Nanobody design against a DUF488 family protein

The target was a DUF488 family protein from a Solirubrobacterales bacterium, and the binder was a nanobody of 126 residues.

Target sequence: MDRIKTKRIYEEASPDDGLRVLVDRLWPRGVKKDRIDQWAKELAPSTELREEFHAHDFDFDEFRARYRVELEGKEDAMRALAAETDGTITLLYGLKDEKHNHAVILAGAMRDLAG

Starting nanobody: QVQLVESGGGSVQAGGSLRLSCAASGNTSTVLLMGWFRQAPGKEREGVAALRLVRGDTYYADSVKGRFTVSLDNAKNTVYLQMNSLKPEDTALYYCAAAGGGGKAYALDPSFYEYWGQGTQVTVSA

Modelled complex:
């Protein structure tokens, strides 16, 4: 289950990244498509949730709880992504905060689904 | 915005061939997947063939495998569908579509495609 990693899109790509999957809803600035194998924007937080978080309506723990609720309706999409390869999947994100971001939450949800 | 323009449709007799083209223009920098879909009267739109633009992977509906080939001309931003051994059952309005996302699970699923052409008619007579 440690085959699901997270990495900021602006960090250097490595062959060890395996399948490189962008999980932002909006395309990050300055990124060319050859940096990304797949864009799984359907797994990104909704526009509404992102806007509420940026307006300082709630903290990261509340963001995690609400994003996990959104992901409950997306089990088939998470299983489909996990099935794209038997190797490593690296979830790519644009946000600078490497510990508190949606890709870390998604990786956890995908690991929980695999059991 | 991405604009898609299909061409190459027409009428042929069963066993014949047609080549469809789809020229993409606009902001294609985030398009990673392009596909061909078809819709016969009274039926739902169904996936025919698709191609990942960076990885080059191709996907086909079972009903067209071995007869249809999807390919890409990067220099012209154009995706082709070569249709050989055509059958009357292939008669439909054919659409080109494009998406930023999607892997093999979504390649032939029209609900994951964001941009659509207006369609080109293919008619195969017995």
């Amino acid at each position: 289950m440690d085959r699901i990693k997270t990495k900021r899109i602006y960090e250097e790509a490595s062959p060890d990244d395996g399948l490189r999957v962008l999980v932002d809803r909006l395309w990050p600035r300055g990124v060319k498509k050859d940096r990304i194998d797949q864009w799984a924007k359907e797994l990104a937080p909704s526009t509404e949730l992102r806007e509420e978080f940026h307006a300082h309506d709630f903290d990261f723990d509340e963001f995690r709880a609400r994003y996990r609720v959104e992901l409950e309706g997306k089990e088939d999409a998470m299983r489909a992504l996990a099935a794209e390869t038997d190797g490593t999947i690296t979830l790519l994100y644009g946000l600078k905060d490497e510990k508190h971001n949606h890709a870390v939450i998604l990786a956890g949800a995908m690991r929980d689904l695999a059991g | 915005q991405v604009q898609l323009v299909e061409s190459g449709g027409g009428s042929v007799q069963a066993g014949g061939s047609l080549r469809l083209s789809c020229a993409a223009s606009g902001n294609t920098s985030t398009v990673l997947l392009m596909g061909w879909f078809r819709q016969a009267p009274g039926k739902e739109r169904e996936g025919v063939a698709a191609l990942r633009l960076v990885r080059g992977d191709t996907y086909y509906a079972d009903s067209v495998k071995g007869r249809f080939t999807v390919s890409l001309d990067n220099a012209k931003n154009t995706v082709y569908l070569q249709m050989n051994s055509l059958k009357p059952e292939d008669t439909a309005l054919y659409y080109c579509a494009a998406a930023g996302g999607g892997g093999k699970a979504y390649a032939l699923d029209p609900s994951f495609y964001e941009y659509w052409g207006q369609g080109t008619q293919v008619t195969v007579s017995a």

The site centred on the target's stretch from K33 to E42, flanked by L19 on a strand, W27 in a loop, and helical A80 and E84. Numbering is sequential along each chain, not by an antibody scheme. All structures and shifts in binding were computed, and none was checked by measurement. Each step altered the best design so far, called the template.

The first step was V54I/G101Y. The binder's V54, in CDR2, had rested against target K33 and D34, while G101, in CDR3, grazed W39. Predicted binding was weaker than the template's. No reliable pose emerged, so neither enlarged side chain could be singled out.

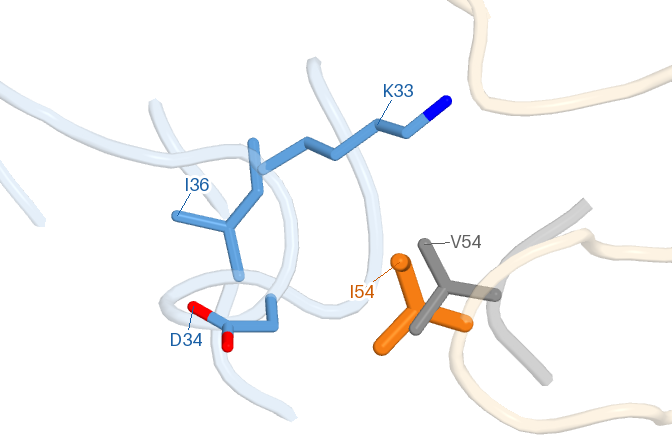
V54I beside target K33, D34 and I36, with the old side chain gray, the new one orange and target residues blue. The close-ups each come from a single predicted structure, whose polar contacts are dashed; some don't hold up in repeat predictions, and the text doesn't count them.

Next came K104G in CDR3, where the lysine had lain against target E84 and hydrogen-bonded to it through the backbone. Benchmarked against the template, this variant ranked far lower for predicted binding. It could not be placed confidently, leaving the cause unclear.

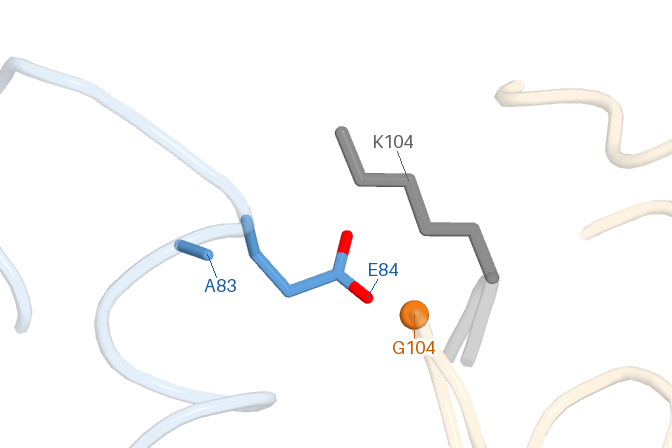
K104G with target A83 and E84.

S29D changed a CDR1 serine that only brushed target W27 and K33. The binder was then predicted to hold on more tightly, and became the template. The aspartate's contacts were just as light, so attraction to the positive K33 was a plausible but unproven explanation.

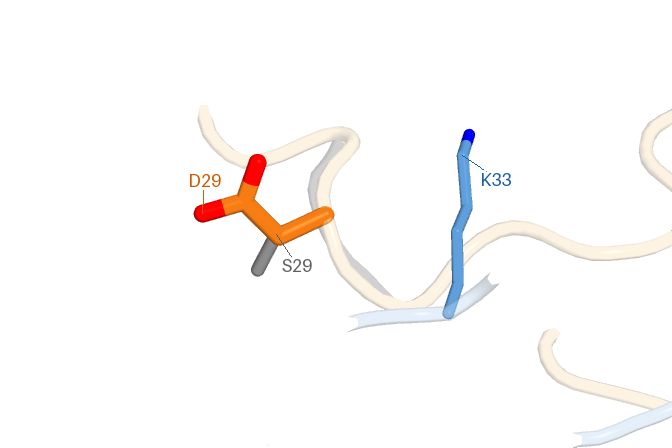
S29D with target K33.

G101M/G102S replaced two CDR3 glycines, the first lightly touching target W39 and the second Q38 and W39. Computed binding was far weaker than the template's. Yet M101 lay against K41 and E42, S102 made a backbone hydrogen bond to Q38, and the binder's Y106 bonded to E42. These additions did not explain the loss; the loop may have needed glycine's flexibility.

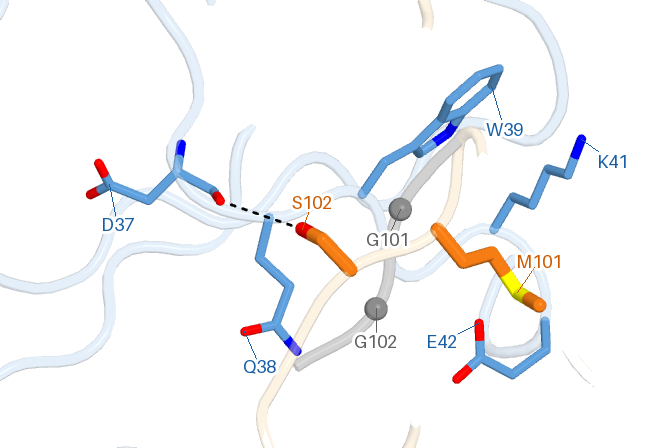
G101M/G102S with target D37, Q38, W39, K41 and E42.

T30F/V54Y put aromatic rings where CDR1's T30 had met target W27 and W39, and V54 had met K33 and D34. The variant ranked far below the template for predicted binding. It had no dependable pose, and crowding at either position was possible.

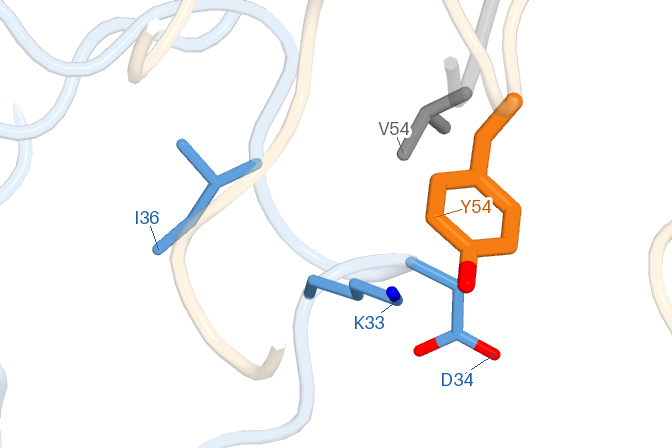
V54Y with target K33, D34 and I36.

G100T/L108F altered two CDR3 residues: G100 had skimmed target W39, and L108 had no lasting target contact. The modelled grip was tighter, and both changes entered the template. T100 settled against W39 and hydrogen-bonded to K41, while the binder's A105 gained a backbone bond to E84. Threonine's methyl and hydroxyl seemed suited to this aromatic and charged pair, though F108, still without steady contact, may have contributed indirectly.

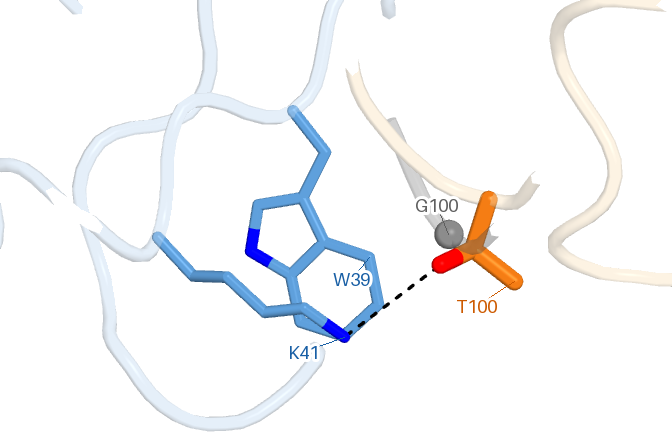
G100T with target W39 and K41.

G101W alone replaced the glycine at the edge of target W39. Predicted binding was weaker than the template's. The tryptophan only grazed Q38, W39 and E42, although the binder's G102 gained a backbone bond to Q38 and Y106 leaned on A80. As all three larger residues tried at 101 had appeared in poorer variants, the position probably favored glycine.

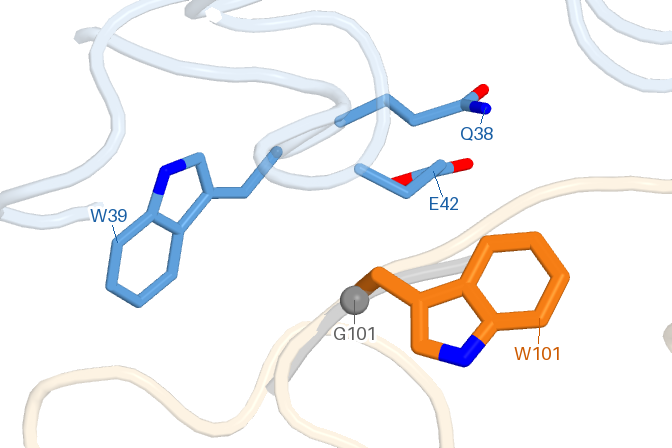
G101W with target Q38, W39 and E42.

L32I swapped isomers in CDR1, where leucine had nestled against target K33 and Q38. Against the template, the variant ranked far lower for computed binding. Isoleucine kept the K33 contact but lost Q38, suggesting that branching closer to the backbone spoiled the fit despite equal size.

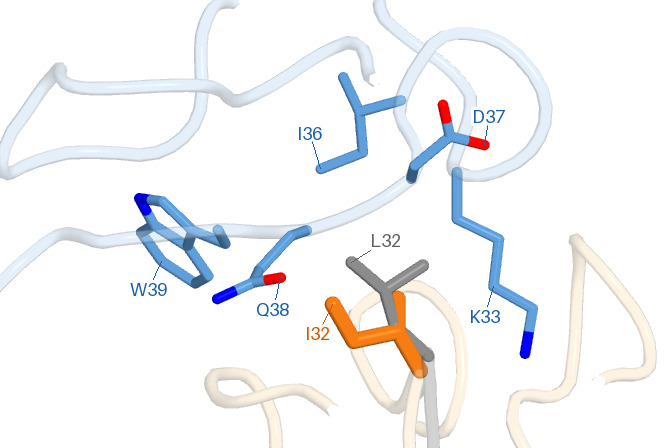
L32I with target K33, I36, D37, Q38 and W39.

R55N shortened a CDR2 arginine that had lain against target L19 and D37 and formed a salt bridge with the latter. The binder was expected to hold on more loosely than the template. Asparagine hardly reached either residue, so both length and positive charge likely mattered.

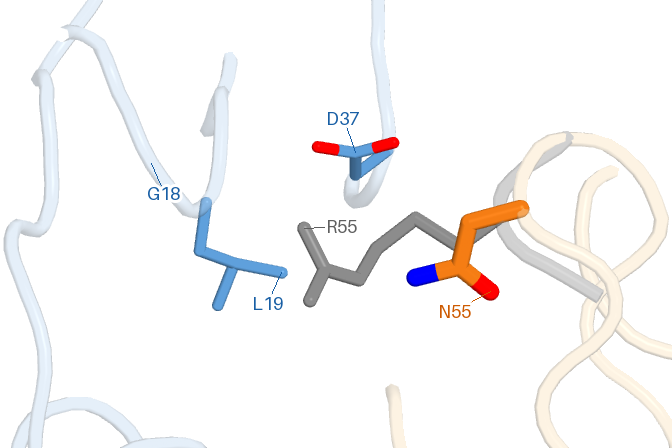
R55N with target G18, L19 and D37.

D29I/L32D changed the binder's aspartate near target W27 and K33, and its leucine against K33 and Q38. Predicted binding was far weaker than the template's. No trustworthy pose was found. Losing leucine's shape again was a likely cause, but removing the charge at 29 could also have hurt.

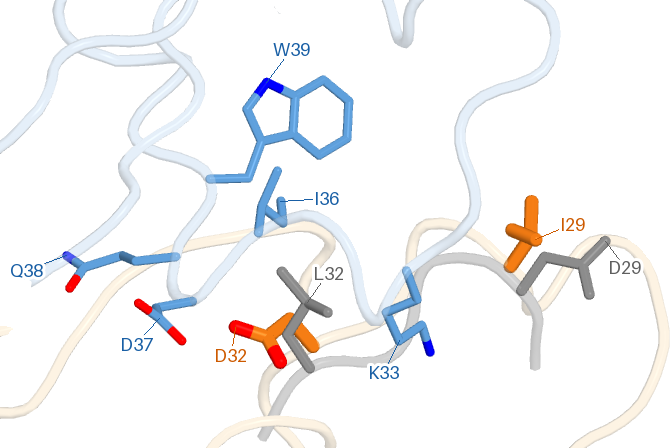
D29I/L32D with target K33, I36, D37, Q38 and W39.

L53R/G102D added charges where CDR2's L53 had brushed target K33, and G102 had brushed Q38 and W39. The variant ranked about equally for predicted binding, and the template was kept. D102 hydrogen-bonded to Q38 and W39, and the binder's D29 and R55 gained interactions with K33 and E84, respectively. However, R53 sat near the like-charged K33, the binder's T28 and V31 lost their backbone bonds to that lysine, and L32 left Q38. Gains and losses may have cancelled.

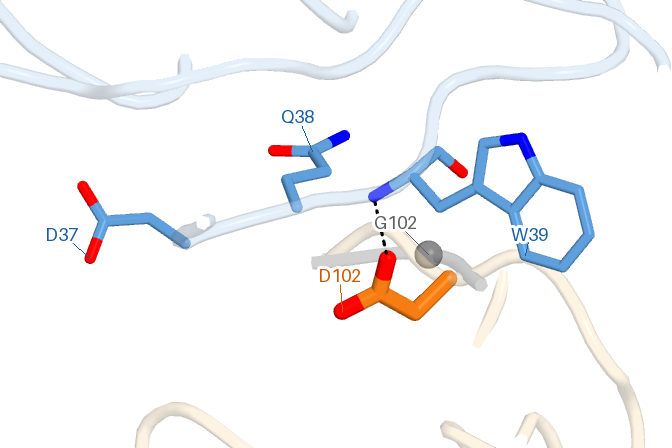
G102D with target D37, Q38 and W39.

G102L/K104E replaced the same glycine beside target Q38 and W39, along with the lysine backbone-bonded to E84. The computed hold was far looser than the template's. Without a credible pose, repulsion between the binder's E104 and target E84 could not be distinguished from crowding by leucine.

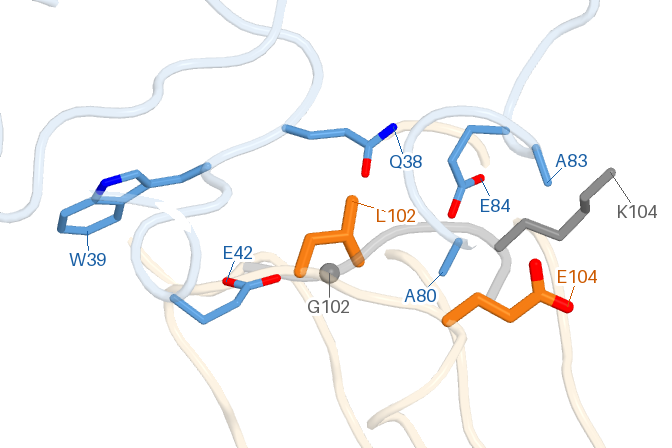
G102L/K104E with target Q38, W39, E42, A80, A83 and E84.

K104G/Y106H again removed the lysine bonded to target E84, and replaced a CDR3 tyrosine loosely touching E42, A77 and A80. Predicted binding was stronger, making this the template. G104 kept the backbone bond, which needs no side chain, and H106 only grazed E42. The contacts did not explain the gain, but the contrast with the earlier K104G suggested that glycine's effect depended on the surrounding sequence.

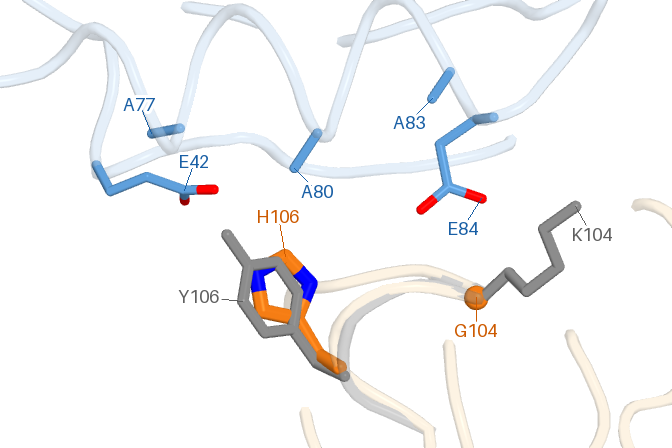
K104G/Y106H with target E42, A77, A80, A83 and E84.

Y59R/T100M changed a CDR2 tyrosine at the fringe of target E84 and the threonine engaging W39 and K41. The variant ranked far beneath the template for predicted binding. R59 found no stable partner, and M100 kept W39 but lost the K41 hydrogen bond. The binder's G102 gained a backbone bond to W39, while T30 left W39 and R52 lost its bond to D37's backbone. The missing hydroxyl was a plausible cause, though it was not tested alone.

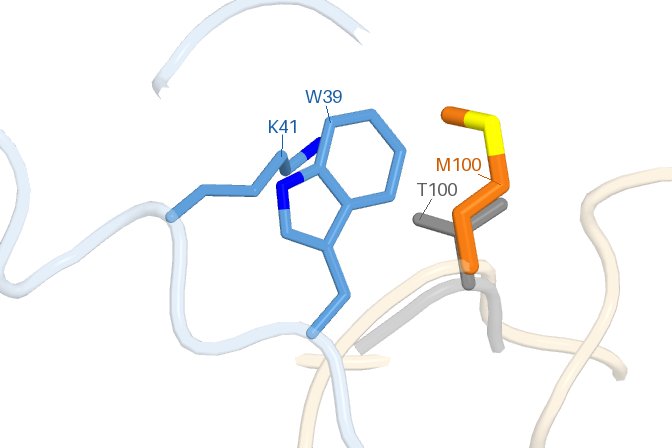
T100M with target W39 and K41.

G104K restored lysine where the binder's glycine had been backbone-bonded to target E84. The variant was predicted to hold on about as tightly as the template, which stayed. The E84 bond persisted, though the binder's R52 lost its bond to D37's backbone. Since either residue served here, the earlier paired gain probably came from Y106H.

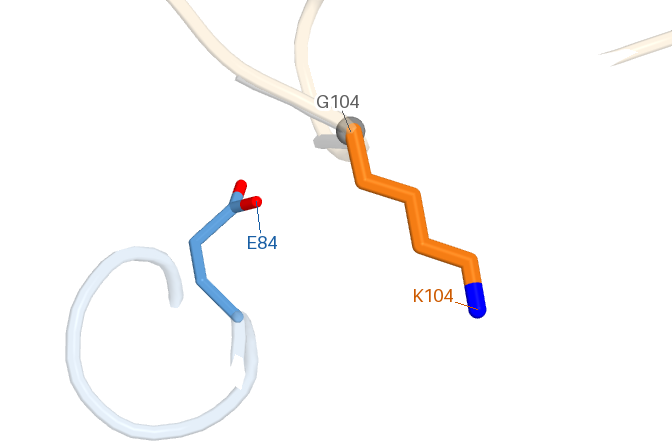
G104K with target E84.

The best design carried S29D/G100T/K104G/Y106H/L108F. Its predicted binding was far stronger than the start's, and its interface was modelled with confidence.

Final nanobody: QVQLVESGGGSVQAGGSLRLSCAASGNTDTVLLMGWFRQAPGKEREGVAALRLVRGDTYYADSVKGRFTVSLDNAKNTVYLQMNSLKPEDTALYYCAAATGGGGAHAFDPSFYEYWGQGTQVTVSA

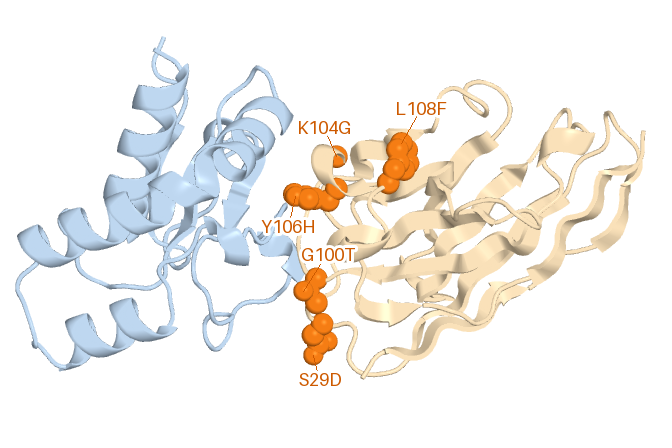
The whole final complex, with the target pale blue, the binder pale orange and side chains that differ from the start as orange spheres.

Overall, the predictions favored a closely fitted CDR1: leucine at binder position 32 against target W27, K33, Q38 and W39, aspartate at 29 near K33, and backbone bonds from T28 and V31 to that lysine. In CDR2 they favored long, positive R55 against target D37. The binder's R52 and E114 formed salt bridges with target E84 and K41, respectively, but were never varied. In CDR3 they favored small, polar threonine at 100 against target W39 and K41, glycine at 101, histidine at 106, and backbone bonds from 104 and 105 to E84.

The predictions argued against reshaping the binder's L32, shortening R55 or enlarging G101. Less firmly, because the changes came in pairs, they disfavored added bulk at 30 and 54, methionine at 100 and an acid at 104. Extra contacts alone did not reliably improve predicted binding.